# Shaping a minibinder against a staphylococcal CHAP domain-containing protein

Target, a CHAP domain-containing protein from Staphylococcus (possibly one domain of it): MKYNTYAKGQCTYYVFDRVKEDHHLISNQWGDAKYWANKAKKQGYTVNENPTKGSILHYPKGKHGHVAYVEQVNNDGSLIVSDMNFRKPYEITTRFVDVYQVDQFNYIHPKSNTDMT

Starting minibinder, 64 residues: QDLLKRVKKIALLLYKVYKKNKKKGARRLYVYLKVGKDKFMTFEIILSKDGKIKVKVLKVFVRR

The site centres on a target strand running from I92 to V97. The binder's first strand lies alongside it, with Y30 making backbone hydrogen bonds to target T94 and F96. The binder's helix sets I10, L14 and V17 against a surface that includes target I80, T94 and F96. At the margins, binder K23 forms a salt bridge with target E21, and binder K34 meets target D98 and Y100.

All structures and effects here come from computational prediction, not measurement, and real binding may differ. Each variant changes the template, meaning the best binder so far, and is compared with it.

## The paired strand and its flanking loops

Y30S is predicted to bind worse. Serine keeps the backbone bonds to target T94 and F96, but gives up tyrosine's hydrogen bond to target R87 and its packing against T93 and R95. The large side chain therefore seems to supply something that strand pairing alone cannot.

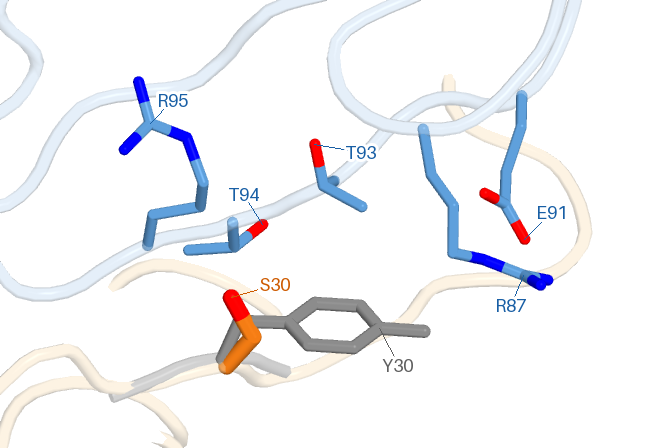
Y30S beside target R87, T93 and R95, with the old side chain gray, the new one orange and target residues blue. Here and below, any dashes link polar atoms that lie close in one sampled model; the text goes by what most predictions agree on, which may be fewer bonds.

With R63I, predicted affinity decreases. The arginine, in the binder's tail, only grazes target Q104, and isoleucine finds no lasting partner. Elsewhere, binder K23 stops packing against target Y14 and E21. So faint a local contact does not readily explain the result.

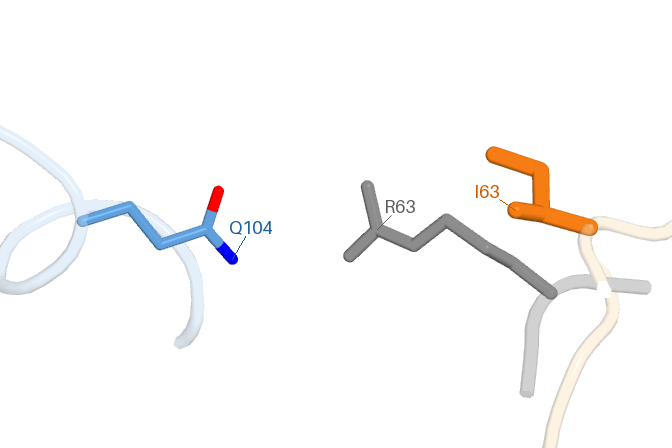
R63I near target Q104.

A26R + L33F is expected to hurt greatly. In the template, A26 lies at the fringe of target E91 and I92, and L33 at the fringe of target F96 and D98. The variant cannot be placed reliably on the target. Both changes add bulk, but their effects cannot be separated.

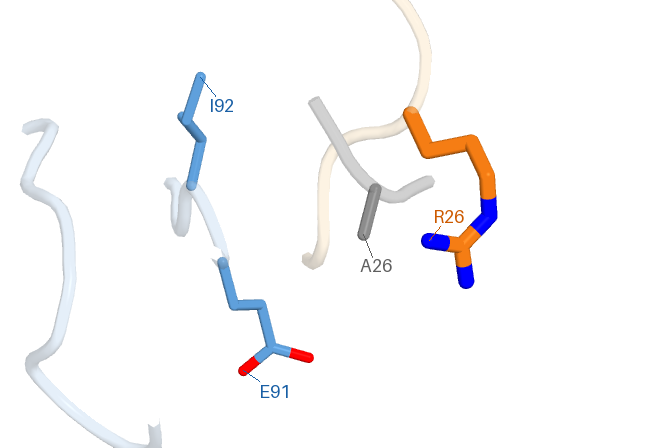
A26R near target E91 and I92.

## The end of the helix and the adjoining loop

N21L is predicted to bind better and becomes the template. Asparagine hardly reaches target R18 and E71, whereas leucine rests against E71, plausibly on the nonpolar stem of the glutamate. The salt bridge to target E21 passes from binder K23 to K24, while target I92 gains packing from binder A26 and a backbone hydrogen bond from binder R27. The benefit may come from seating this whole corner better.

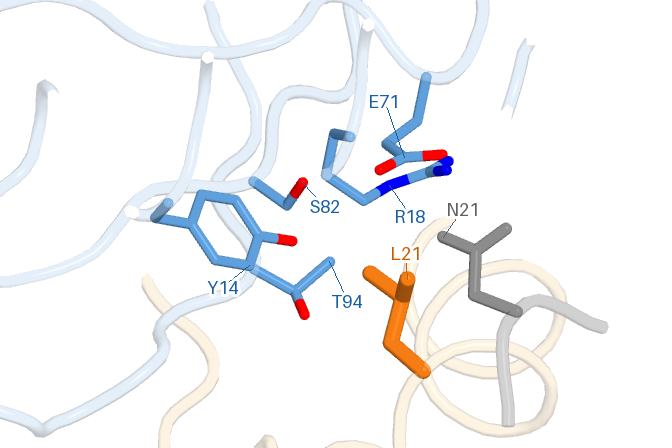
N21L among target Y14, R18, E71, S82 and T94.

R27K is predicted to be tolerated, with no clear gain, so the template keeps arginine. Either residue bonds to target I92 through its backbone, which probably explains why a similar side chain serves equally well. Binder Y32 also picks up a backbone bond to target D98, without evident benefit.

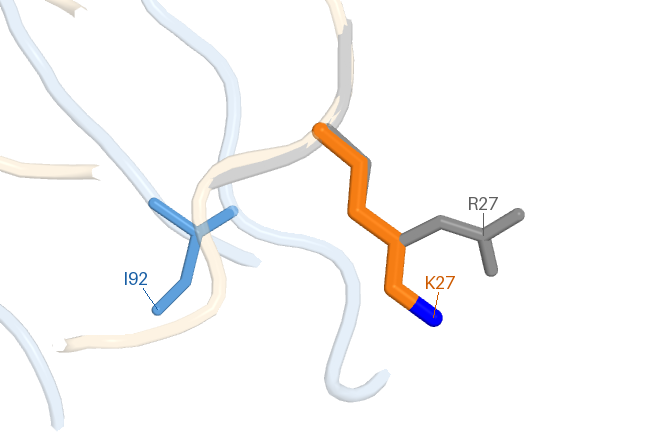
R27K beside target I92.

Predicted affinity decreases sharply with K24T + R28K. Threonine loses the salt bridge to target E21 and the contact with target R18. Lysine at 28 still lies against target E91 and T93 and adds a backbone bond to I92, but forms no salt bridge with E91. The contacts recently gained by binder L21, A26 and R27 also disappear. Losing both charge pairs may loosen the corner, though this variant cannot apportion the blame.

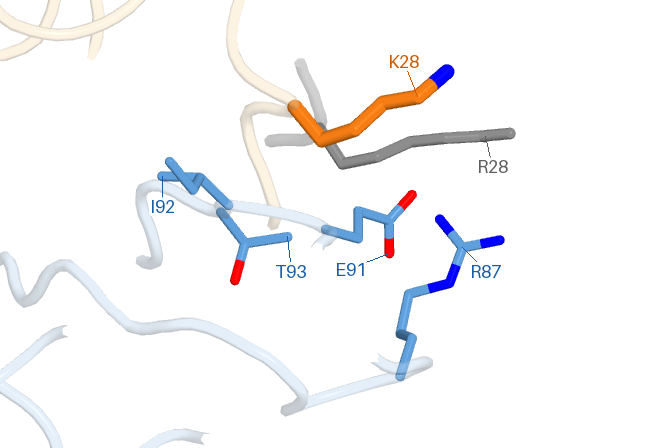
R28K with target R87, E91, I92 and T93.

## The first strand and its neighbours

L29Q + L33K is predicted to be very damaging. The template's leucines touch target T94 and D98 respectively, and without them no dependable bound arrangement emerges. Making two hydrophobic strand residues polar could disturb the binder's own fold as well as the interface.

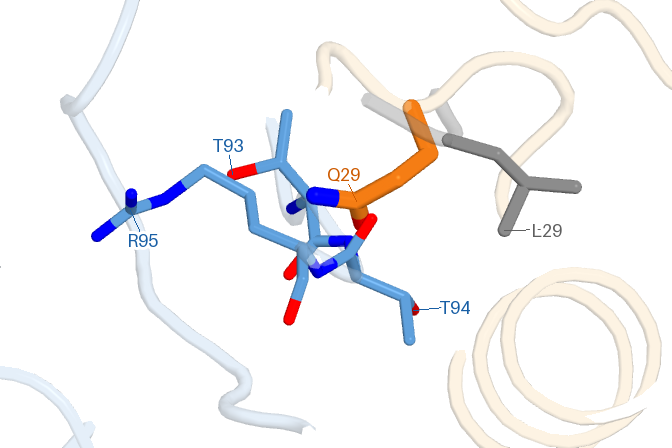
L29Q, laid onto the earlier design's pose, near target T93, T94 and R95.

A26L + Y30M is predicted to bind far worse, and its position on the target is uncertain. In the template, A26 sits against target I92, while Y30 contacts target F86, T93 and R95 and hydrogen-bonds to R87. Methionine has neither ring nor hydroxyl, and leucine may crowd the loop. Either or both could be responsible.

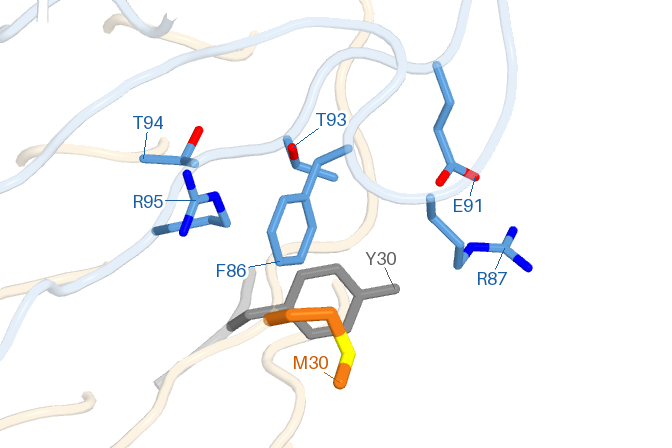
Y30M, laid onto the earlier design's pose, with target F86, R87, T93 and R95.

L29M is expected to help, and it joins N21L in the template. Methionine actually makes less contact with target T94 than leucine does, but binder Y18 now settles against that threonine. A flexible, still hydrophobic side chain may let the helix fit more closely, so that the gain arrives through a neighbour.

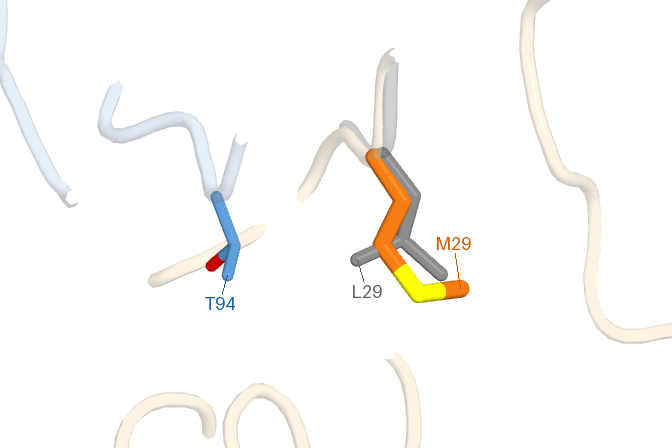
L29M beside target T94.

With I10F + A26L, predicted affinity falls steeply. The original residues meet target F96 and I92 respectively, and the enlarged pair yields no trustworthy complex. A26L has now appeared in two badly affected variants, which casts suspicion on it without clearing I10F.

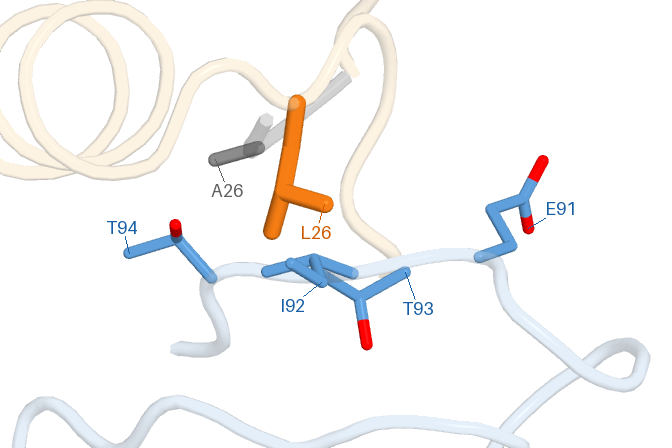
A26L, laid onto the earlier design's pose, near target E91, I92, T93 and T94.

## Charged side chains around the rim

K34R leaves predicted affinity about the same and is not adopted here. Arginine, like lysine, offers a long stem to target Y100, and the backbone hydrogen bond to target D98 persists. Binder L33 gains contact with D98, to no apparent advantage.

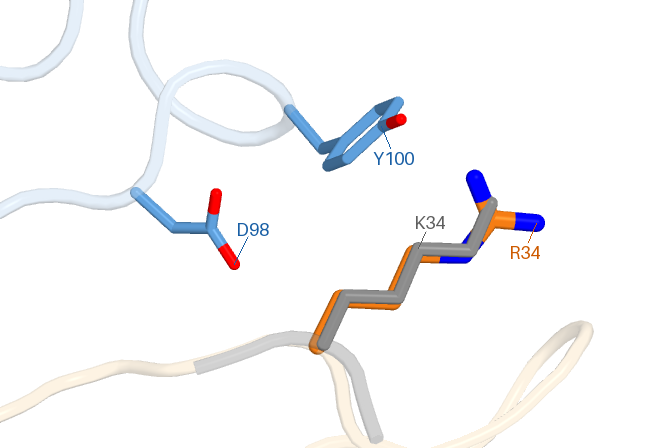
K34R with target D98 and Y100.

R63Q is expected to hurt badly. Arginine's glancing contacts with target Y100 and Q104 vanish. Farther away, binder Y30 leaves target F86 and binder Y32 loses its backbone bond to target F96. These losses along the strand may matter, but why a change in the tail would cause them is unclear.

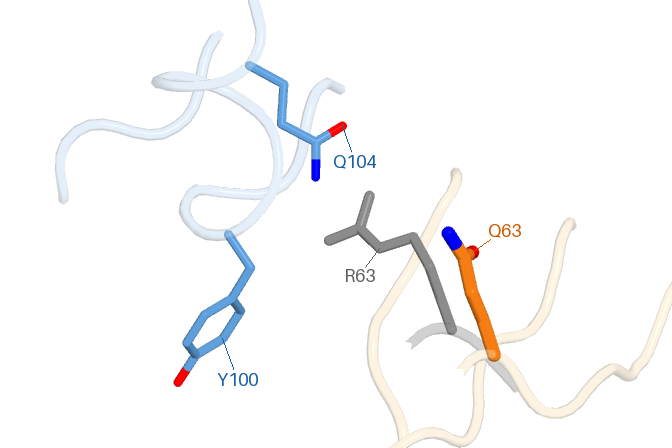
R63Q near target Y100 and Q104.

R28K alone is predicted to be tolerated, and the template stays as it is. The salt bridge to target E91 goes, while packing against target E91 and T93 and the backbone bond to T94 remain. That bridge thus appears dispensable. The earlier damage from K24T + R28K more likely reflects K24T or the combination, although the template has since acquired L29M.

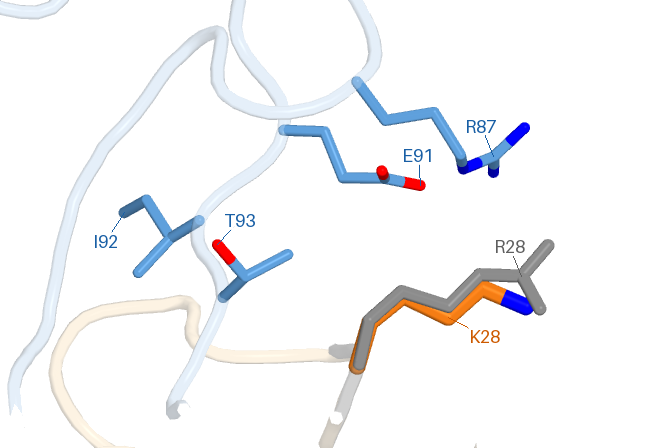
R28K beside target R87, E91, I92 and T93.

## Around target I92 and T94

A26Y is predicted to bind worse. Despite its size, tyrosine makes less contact with target I92 than alanine does. Binder R27 loses its backbone bond to I92, and binder Y18 and R28 come away from target T94 and T93 respectively. The loop seems to need a small residue here to approach the target strand.

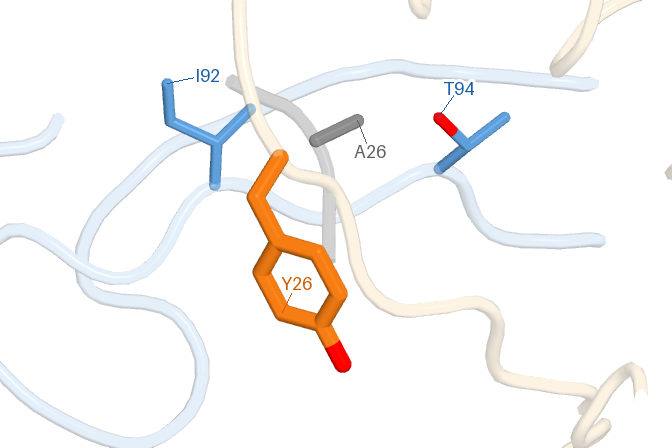
A26Y near target I92 and T94.

Y18G is predicted to be damaging. Glycine retains little of tyrosine's contact with target T94. Binder A26 and R27 also release target I92, and binder R28 shifts from target T93 to R87. A new contact between binder L14 and target F96 does not compensate. Both the missing ring and glycine's tendency to destabilise helices could contribute.

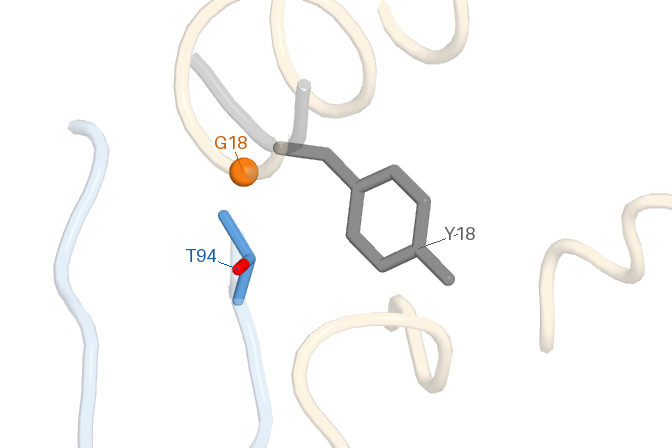
Y18G beside target T94.

## The patch from target D98 to Q104

R63G makes little difference to predicted affinity and is not kept. The faint contacts with target Y100 and Q104 go, and the rest of the interface holds. Since removing the side chain is harmless here, loss of arginine alone cannot explain the isoleucine and glutamine results.

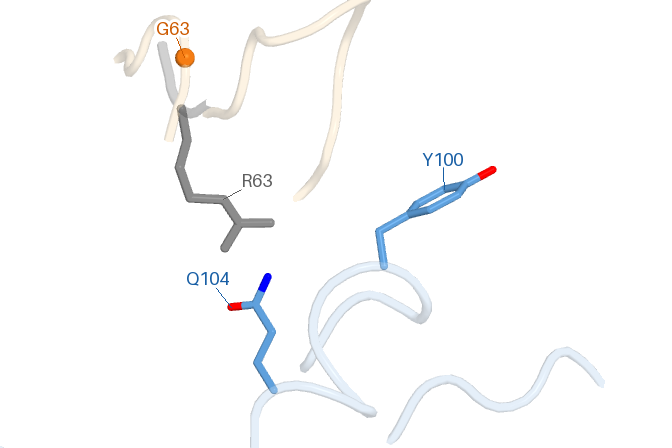
R63G near target Y100 and Q104.

Predicted affinity decreases with K34G. The backbone bond to target D98 survives, but nothing remains at this position to lie against target Y100, and binder K24 comes close to the similarly charged target R18. Together with the neutral K34R result, this suggests that a long side chain against the aromatic ring is useful.

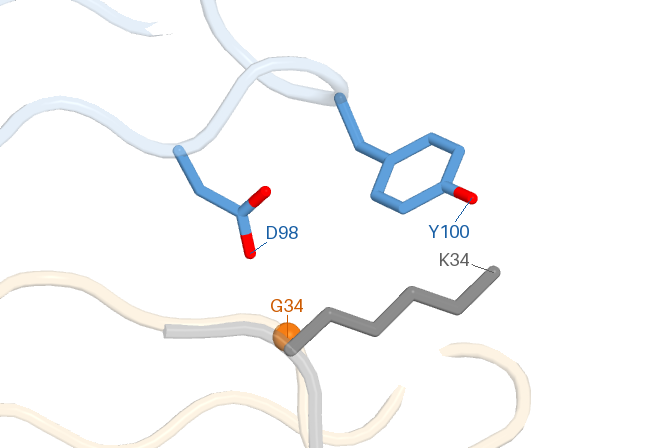
K34G with target D98 and Y100.

L33R is predicted to bind much worse. Leucine only skims target F96 and D98, whereas arginine presses against D98 and forms a salt bridge with it, so the contacts do not explain the loss. Leucine may instead support the binder's own fold. That would also fit the paired variants containing L33F and L33K.

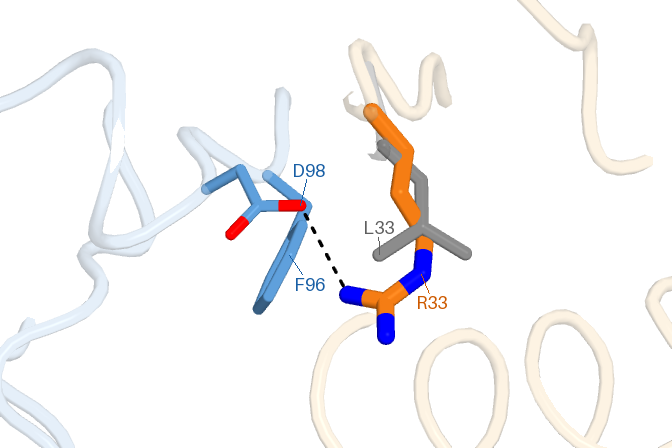
L33R near target F96 and D98.

Y32D + K34R is predicted to be advantageous, and both changes enter the template. Aspartate keeps the backbone bonds to target F96 and D98 but gives up tyrosine's contact with target Q101, while R34 preserves the lysine's contacts. Binder F40 now reaches Q101 and binder R63 forms a salt bridge with target D103, although binder A26 leaves target I92. Removing the ring may let these other residues approach. K34R alone is neutral on the same template, which points to Y32D, either by itself or in concert with the arginine.

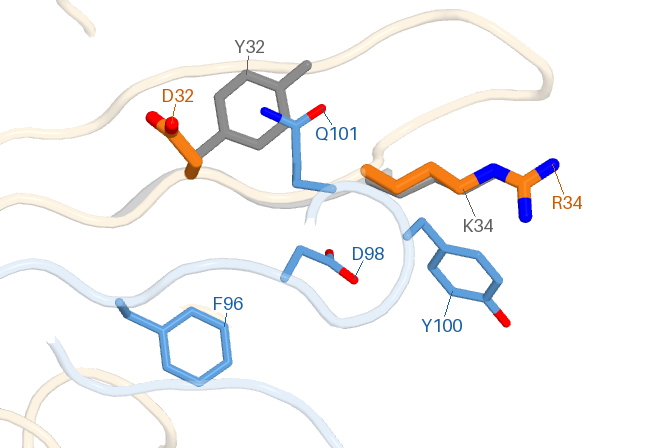
Y32D + K34R with target F96, D98, Y100 and Q101.

## The interface as a whole

The best design carries N21L + L29M + Y32D + K34R. It is predicted to bind far better than the starting minibinder, and its interface is modelled with confidence.

Final sequence: QDLLKRVKKIALLLYKVYKKLKKKGARRMYVDLRVGKDKFMTFEIILSKDGKIKVKVLKVFVRR

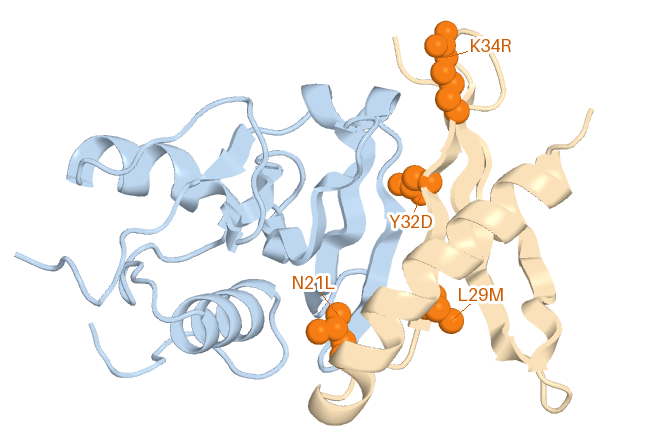
The final complex, with the target pale blue, the binder pale orange and side chains that differ from the start as orange spheres.

The predictions favor a binder that pairs its backbone with the target from I92 to D98, using positions 27, 28, 30, 32 and 34. Along this stretch they favor tyrosine at 30, for target F86, R87, T93 and R95, and a long side chain such as lysine or arginine at 34, for target Y100. Either basic residue serves at 27 or 28. Position 32 needs no ring, and aspartate is preferred there when accompanied by R34.

On the binder's helix, the favored face is largely hydrophobic: I10, L13, L14, V17, Y18 and L21 cover the surface around target E71, I80, T94 and F96. Methionine at binder position 29 appears to help Y18 reach the target. A positive charge at binder position 24, opposite target E21, is probably worth keeping, while the evidence at binder position 63 is mixed.

The predictions argue against bulk at binder position 26, against stripping the side chains from 18, 30 or 34, and against replacing L33, most clearly with arginine. An added salt bridge does not guarantee higher predicted affinity, and each favorable step here comes with new contacts made by residues other than those changed.